# A nanobody against a HEPN domain-containing protein

The starting design is a 113-residue nanobody set against a HEPN domain-containing protein from Desulfobacterales. All structures and changes in binding described here come from computation, not experiment. Residues are numbered sequentially along each chain, without an antibody numbering scheme.

Target: MPAKDKHLDIIDRNYKTLIHLSNPEPSDYTEWCIIIIYYMAFHYIQAYLDVNINEHPSSHAVLQNKIKNITQLKPLYGKYRQLEDDSRKARYEGQGFTIYSIRSDNLKNFQEIQNMIFTLLNIQDRQKYDLYKLFPLKRHS

Starting design: EVQLVESGGGVVQPGGSLRLSCVASRIIVSDNVMAWYRQTPGNQRDWLATITDGGITVYADSVKGRFTVSRDNAKNTVYLQMNSLRPEDTALYYCRDNTNRYWGQGTLVTVSS

Backbone model:
């Protein structure tokens, strides 16, 4: 199995983990949801590096540097950095994230990374995930 | 307002099977993340299974391999096929539209001899 497909399989498994964490309410596990969202983005970048430069960076720092310095990935740098920063805060600081902030920031950045990688790799055999459907805003009158 | 109507509950012997149905109105089930839960008296509702807008299915460990969630988009209906039923599966079963946060009324499943 090509390393690209291993990364895409990991993304698919993490999407299922996100489903588990979102039931009945993602607000019970916001920090873990943020961590998973970042990890899915990380593996999208790894899939690109495998296909286009045959690289498999083992560290987040090396991967960040690749995004910054590869022309096709450079537009994603700020989006990726924000996801990584929030993941670090979720792991170490107990930061209170809201469904509103996840939708406005984390999901927006993730969707842009997913969309670009699908385009750059011409992915036709996988689903794009609409994560907004897992993180609904509360509906109370 | 979203309306979800469960049916198919009843009394069944251990080892038996039932198929629950959830007919939706005012939403399209294939555009939403739909889920099944169950509840016993005095307890919170337990999540069982989800079918996503993309058709991906996920199960709680307690039912994995015995229960299957599916849908029929033409009938706007979500199903829960329950096999190898056990007395501990006795509960009120709820359909939920997780995307819009609406619950059905529930259908009772009793597993006993």
């Amino acid at each position: 199995m090509p390393a690209k497909d291993k990364h895409l399989d990991i993304i698919d498994r993490n999407y299922k983990t996100l489903i588990h964490l979102s039931n009945p309410e993602p607000s019970d596990y916001t920090e873990w949801c943020i961590i998973i969202i970042y990890y899915m983005a990380f593996h999208y970048i790894q899939a690109y590096l495998d296909v286009n430069i045959n690289e498999h960076p083992s560290s987040h720092a090396v991967l960040q540097n690749k995004i910054k310095n590869i022309t096709q990935l450079k537009p994603l740098y700020g989006k990726y950095r924000q996801l990584e920063d929030d993941s670090r805060k979720a792991r170490y600081e107990g930061q209170g994230f809201t469904i509103y902030s996840i939708r406005s920031d984390n999901l927006k950045n993730f969707q842009e990374i997913q969309n670009m990688i699908f385009t750059l790799l011409n992915i036709q055999d996988r689903q794009k995930y609409d994560l907004y459907k897992l993180f609904p805003l509360k509906r109370h009158s | 307002e979203v309306q979800l109507v469960e049916s198919g509950g009843g009394v069944v012997q251990p080892g038996g099977s039932l198929r629950l149905s959830c007919v939706a109105s005012r939403i399209i089930v294939s555009d939403n993340v739909m889920a099944w839960y169950r509840q016993t008296p005095g307890n919170q509702r337990d999540w069982l299974a989800t079918i996503t807008d993309g058709g991906i299915t996920v199960y709680a460990d307690s039912v994995k391999g015995r229960f299957t969630v599916s849908r029929d988009n033409a009938k706007n209906t979500v199903y829960l096929q329950m096999n190898s039923l056990r007395p501990e599966d006795t509960a009120l079963y709820y359909c939920r539209d997780n995307t819009n946060r609406y619950w059905g009324q529930g259908t009772l499943v009793t597993v006993s001899s």

The nanobody's CDR2 and framework residue W47 cover a target helix bearing Y15, K16, I19 and H20, while framework Y37 meets N23 and P24 in the loop beyond. CDR1 lies against target K133 and L134, and D53 of CDR2 forms a salt bridge with K133. CDR3 spans the target's N23–E25 loop and its C-terminal stretch as far as R139.

Each variant is made from the incumbent, the best design so far, and compared with it. Mutations carry forward only when their variant becomes the incumbent.

## G54D

G54D is predicted to weaken binding severely. In the incumbent, the backbone of this CDR2 glycine hydrogen-bonds to target Q127, but the variant cannot be placed reliably on the target. Charge is a plausible cause, since the neighboring binder residue D53 already lies close to target D130, and another carboxylate could add repulsion.

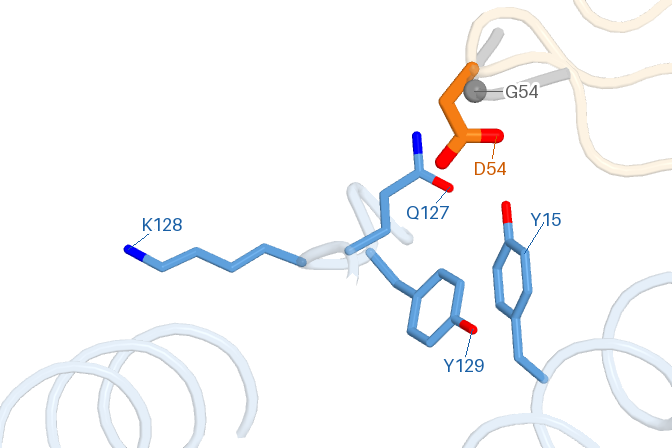
G54D beside target Y15, Q127, K128 and Y129, with the old side chain gray, the new one orange and target residues blue. The close-ups each come from a single predicted structure, whose polar contacts are dashed; the text goes by what most predictions agree on, which may be fewer bonds.

## T52R

The T52R variant is a poorer predicted binder. The CDR2 threonine rests against target Y15 and I19. With arginine, the nanobody docks differently, and the new side chain meets target V51 and N52, hydrogen-bonding to the V51 backbone. Arginine is probably too long for the original site against the helix.

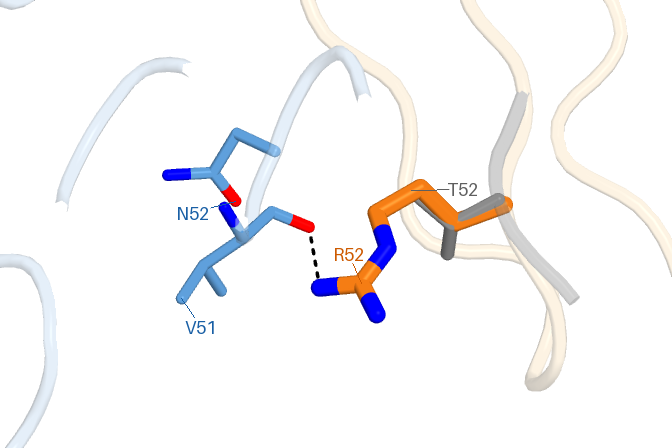
T52R with target V51 and N52, the old binder laid onto the new pose.

## Y59W/R101G

Together, Y59W and R101G bring a large predicted loss. In the incumbent, Y59 of CDR2 only grazes target H20, while R101 of CDR3 forms a salt bridge with target E25 and lies along P136 and K138. The variant has no dependable pose. Either the added bulk at 59 or the missing side chain at 101 could be responsible.

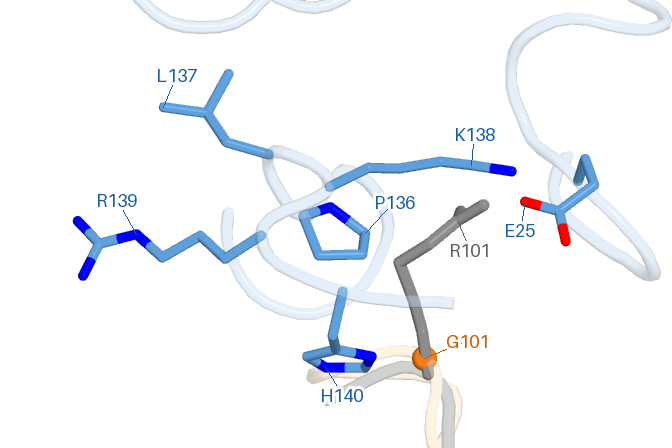
R101G near target E25 and P136–H140.

## G54N/R101I

G54N/R101I is predicted to strengthen binding, and becomes the incumbent. Where glycine offered only a backbone hydrogen bond, N54 lies against target Q127 and hydrogen-bonds to both it and the K128 backbone. I101 gives up the salt bridge to target E25 but keeps contact with P136 and K138.

The gain cannot be assigned to either mutation alone. Still, asparagine is nearly the size of aspartate, which supports charge as the trouble with G54D.

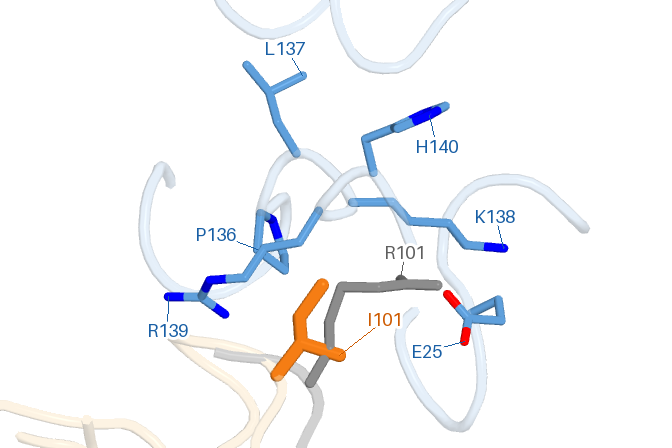
R101I near target E25 and P136–H140.

## T50R/T52S

The CDR2 pair T50R/T52S is computed to be highly unfavorable, and the variant finds no convincing placement. Both threonines of the incumbent touch target I19, and T52 also touches Y15. A long, charged arginine could crowd this nonpolar patch, while serine takes a methyl group away from it. This variant alone cannot separate the effects.

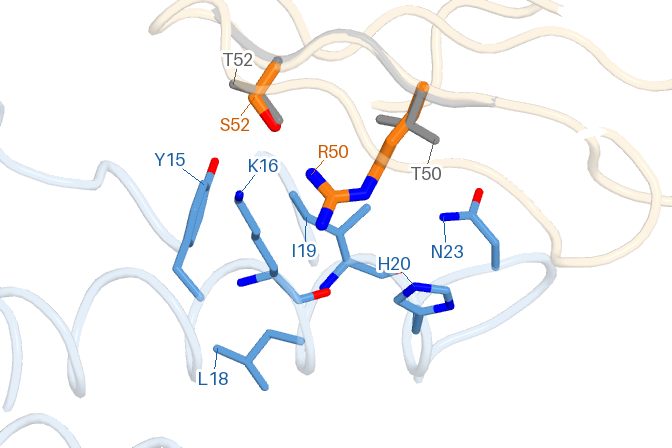
T50R/T52S near target Y15, I19, H20 and N23, laid onto the earlier design's pose.

## T99G

T99G is expected to be a weaker binder. The CDR3 threonine leans on target K133, whereas glycine makes only glancing contact with K133 and P136. Next door, binder N98 trades its hydrogen bond to target N23 for one to the K133 backbone. The threonine side chain may both supply contact and steady the loop.

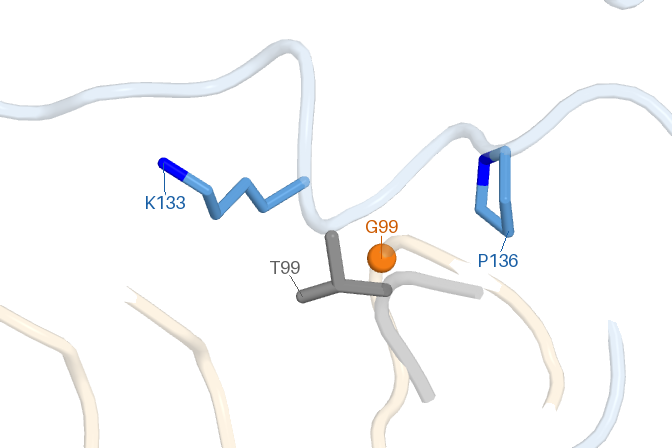
T99G with target K133 and P136.

## I101V

I101V leaves predicted binding essentially unchanged, so isoleucine stays. The shorter valine still touches target P136, loses K138, and hydrogen-bonds to R139 through its backbone. These small differences may offset one another.

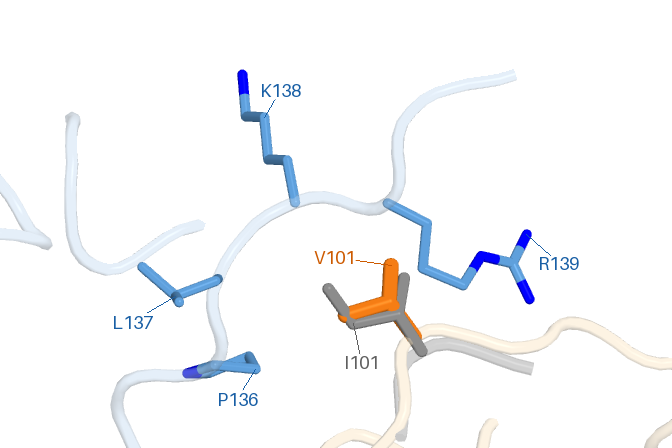
I101V with target P136–R139.

## T52S

On its own, T52S gives a predicted gain and becomes the incumbent. Serine keeps the contact with target Y15 but no longer reaches I19, and binder N54 loses its hydrogen bond to target Q127. These losses do not explain the improvement, though a preference for a small residue would fit T52R as well. The result also points to T50R as the damaging half of T50R/T52S.

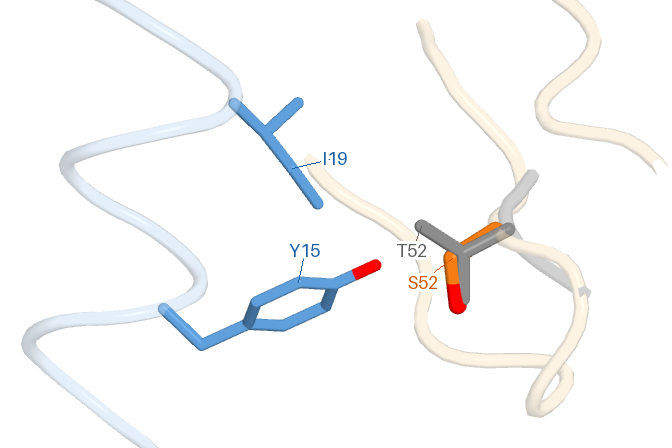
T52S with target Y15 and I19.

## T50N

T50N is predicted to weaken binding sharply. The threonine's contact with target I19 disappears and the nanobody shifts, leaving asparagine hydrogen-bonded to the backbone of target N52. Threonine has a methyl group to offer a hydrocarbon side chain like I19, and a polar amide is probably a poor substitute.

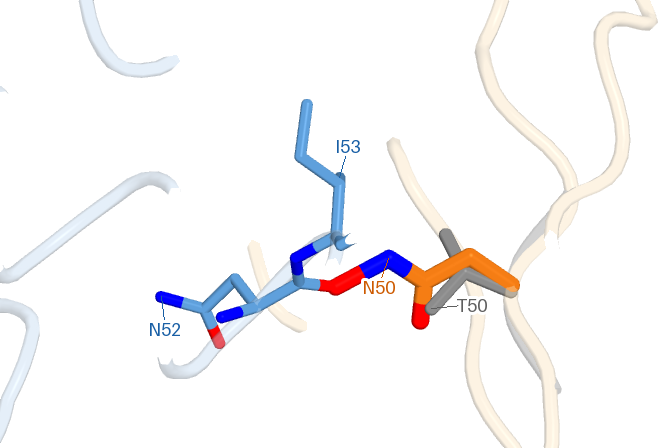
T50N with target N52 and I53, the old binder laid onto the new pose.

## D31T/V33N

In CDR1, D31T/V33N is computed to be unfavorable. Position 31 keeps its backbone hydrogen bond to target K133. V33 had nestled against target K133 and L134, but asparagine only skims them and Y15. Lost nonpolar packing at 33 is the likelier cause, although removing the charge at 31 may contribute.

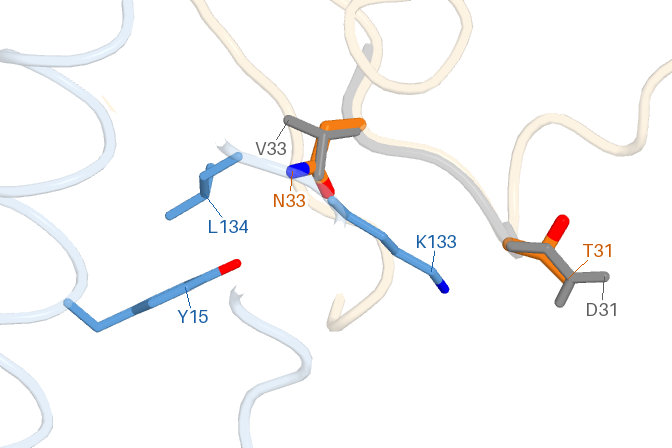
D31T/V33N with target Y15, K133 and L134.

## N98H

N98H makes a better predicted binder and takes over as the incumbent. The CDR3 asparagine hydrogen-bonded to target N23. Histidine instead settles among target S22, L134 and P136 and hydrogen-bonds to the L134 backbone. Its flat, polar ring seems suited to a site that offers both nonpolar surface and a backbone partner.

Elsewhere, the backbones of binder N100 and I101 gain hydrogen bonds to target R139, and binder N54 regains its bond to target Q127. Part of the benefit may therefore be indirect.

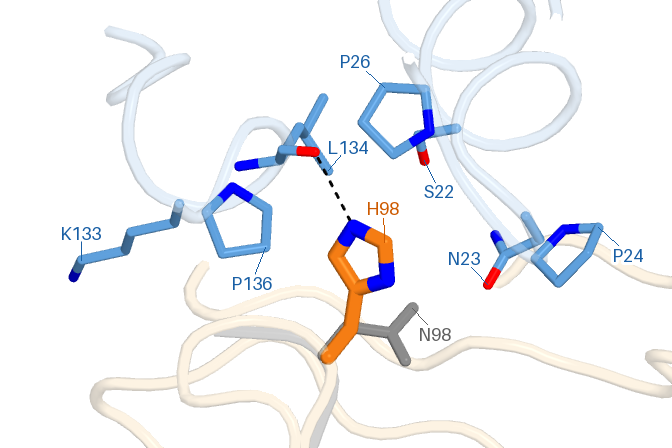
N98H among target S22, N23, L134 and P136.

## T50S/R96P

A large predicted loss follows T50S/R96P, with no trustworthy pose for the variant. Serine lacks the methyl group of T50, which touches target I19. Proline removes R96's salt bridge to target E25 and its hydrogen bond to the P24 backbone, and may also distort the base of CDR3. Either mutation could account for the result.

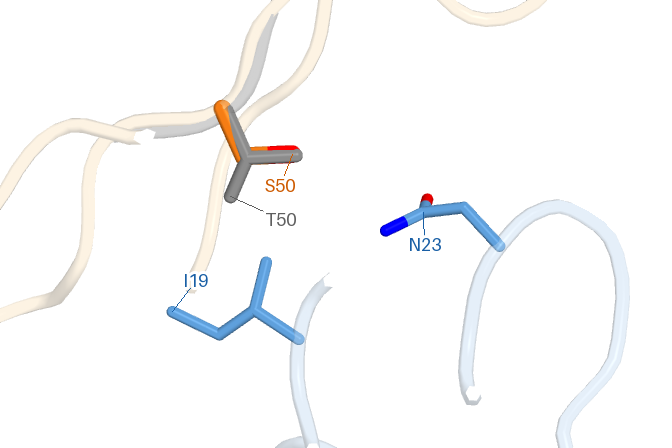
T50S near target I19 and N23, laid onto the earlier design's pose.

## I101M

With I101M, predicted binding is about the same, and the incumbent stands. Methionine covers target P136 and K138 as isoleucine does, though the backbone hydrogen bond to R139 is absent. Neither that bond nor a branched side chain appears essential here.

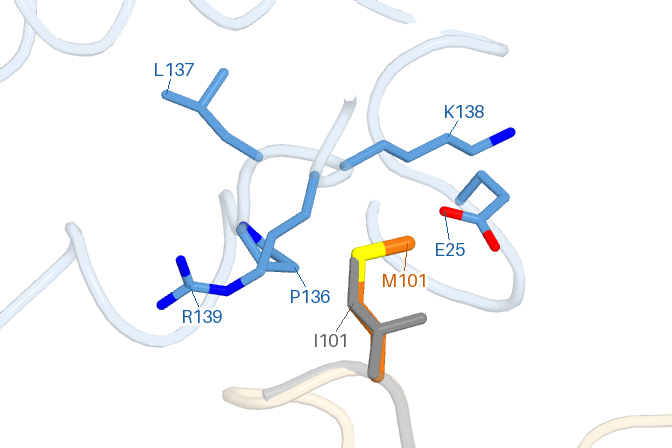
I101M with target E25 and P136–R139.

## T99P

The T99P variant is expected to be a far weaker binder. In the incumbent, T99 lies against target K133 and hydrogen-bonds to its backbone, but with proline the complex cannot be modelled with confidence. Proline has no hydroxyl or backbone NH to donate a hydrogen bond, and its ring may force CDR3 out of shape beside H98.

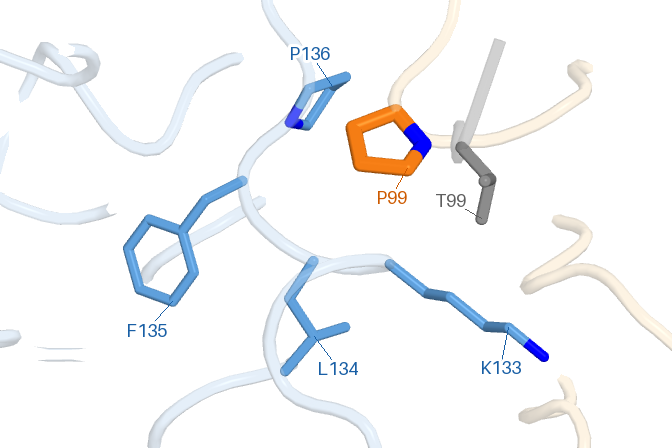
T99P near target K133–P136, laid onto the earlier design's pose.

## I101Y

I101Y is computed to be roughly neutral and is not kept. Tyrosine retains the contacts with target P136 and K138, extends to L137 and hydrogen-bonds to E25, while the backbone bond to R139 drops out. The broader contact brings no clear benefit, perhaps because this position lies at the edge of the interface.

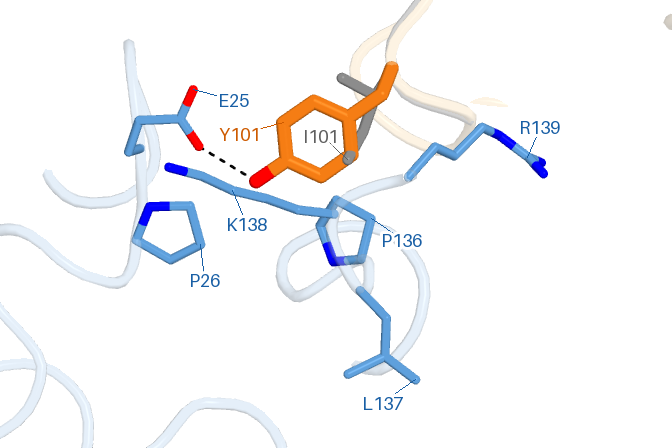
I101Y with target E25, P26 and P136–R139.

## H98R

H98R is predicted to weaken binding greatly. Arginine hydrogen-bonds to target S22 and N23, but abandons histidine's packing against L134 and P136 and its bond to the L134 backbone. As with the original asparagine, polar contacts on the N23 side seem a poor substitute for a ring fitted against the nonpolar residues.

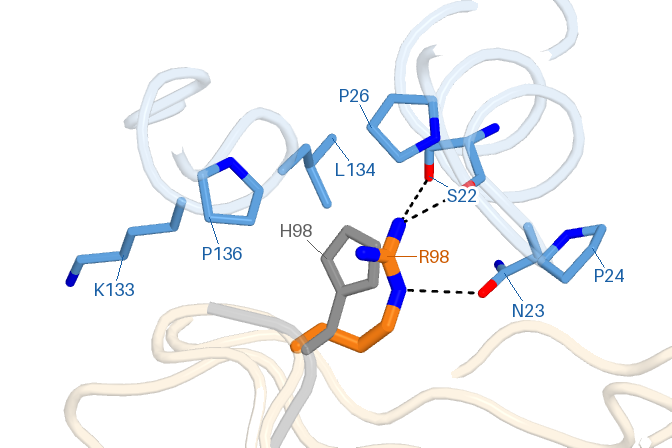
H98R among target S22, N23, L134 and P136.

## I101D

I101D makes little difference to predicted binding, and isoleucine again remains. Aspartate leaves target P136, forms a salt bridge with K138 and touches R139, keeping its backbone bond there. It also sits near the like charge of target E25, and binder N100 loses its backbone bond to R139. Gains and costs plausibly cancel.

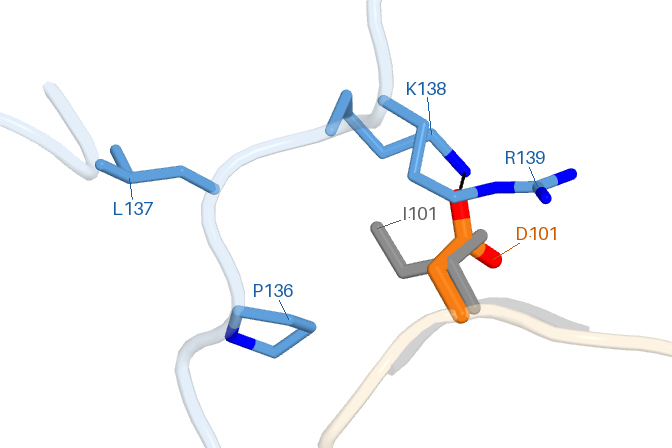
I101D with target P136–R139.

## N54D/Y102P

N54D/Y102P is a much poorer predicted binder, with no reliable placement on the target. Aspartate removes the amide donor from a residue that hydrogen-bonds to target Q127 and the K128 backbone. Proline replaces a CDR3 tyrosine that rests on target R139. The result echoes G54D, but the proline may share the blame.

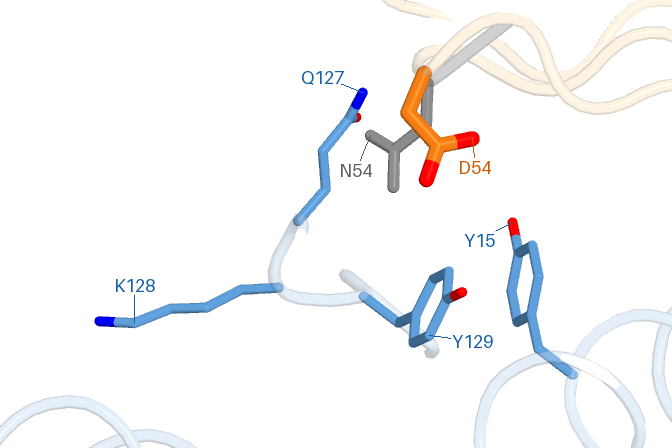
N54D near target Y15, Q127, K128 and Y129, laid onto the earlier design's pose.

## The resulting design

The best design overall carries T52S, G54N, N98H and R101I. It is predicted to bind far better than the starting nanobody, and its interface is modelled with confidence.

Final design: EVQLVESGGGVVQPGGSLRLSCVASRIIVSDNVMAWYRQTPGNQRDWLATISDNGITVYADSVKGRFTVSRDNAKNTVYLQMNSLRPEDTALYYCRDHTNIYWGQGTLVTVSS

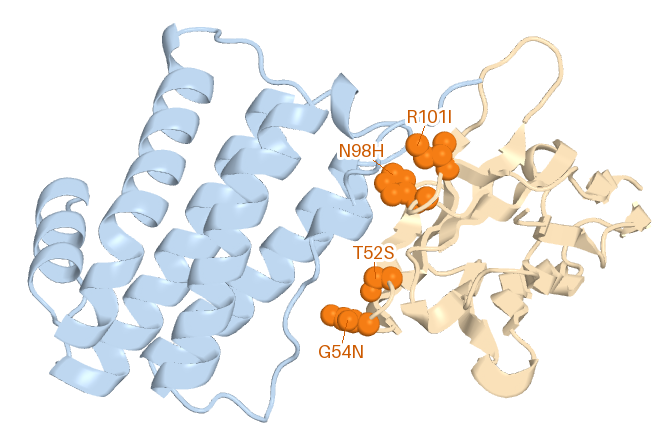
The whole final complex, with the target pale blue, the binder pale orange and the side chains that differ from the start as orange spheres.

## What this target wants from a binder

Against the target helix, the predictions favor compact CDR2 side chains: threonine at 50 on I19 and serine at 52 on Y15. Binder W47, I56 and V58 cover more of this helix and Y37 engages target N23, though none of these was varied. Beside target Q127 and K128, a neutral amide at 54 fits well, although its gain came jointly with R101I.

Around target K133, L134 and P136, the predictions favor close packing backed by hydrogen bonds to the backbone, with histidine at 98, threonine at 99 and probably valine at 33. The salt bridges from binder D53 to target K133 and from binder R96 to target E25 persist in the final design, but neither was tested in isolation. Position 101 is permissive, with isoleucine, valine, methionine, tyrosine and aspartate all predicted to serve about equally.

The predictions argue against arginine at 50, 52 or 98, asparagine at 50, aspartate at 54, and glycine or proline at 99. Prolines at 96 and 102 are also suspect, though each came with another mutation. Across these variants, a close fit in the original pose appears to matter more than additional polar contacts.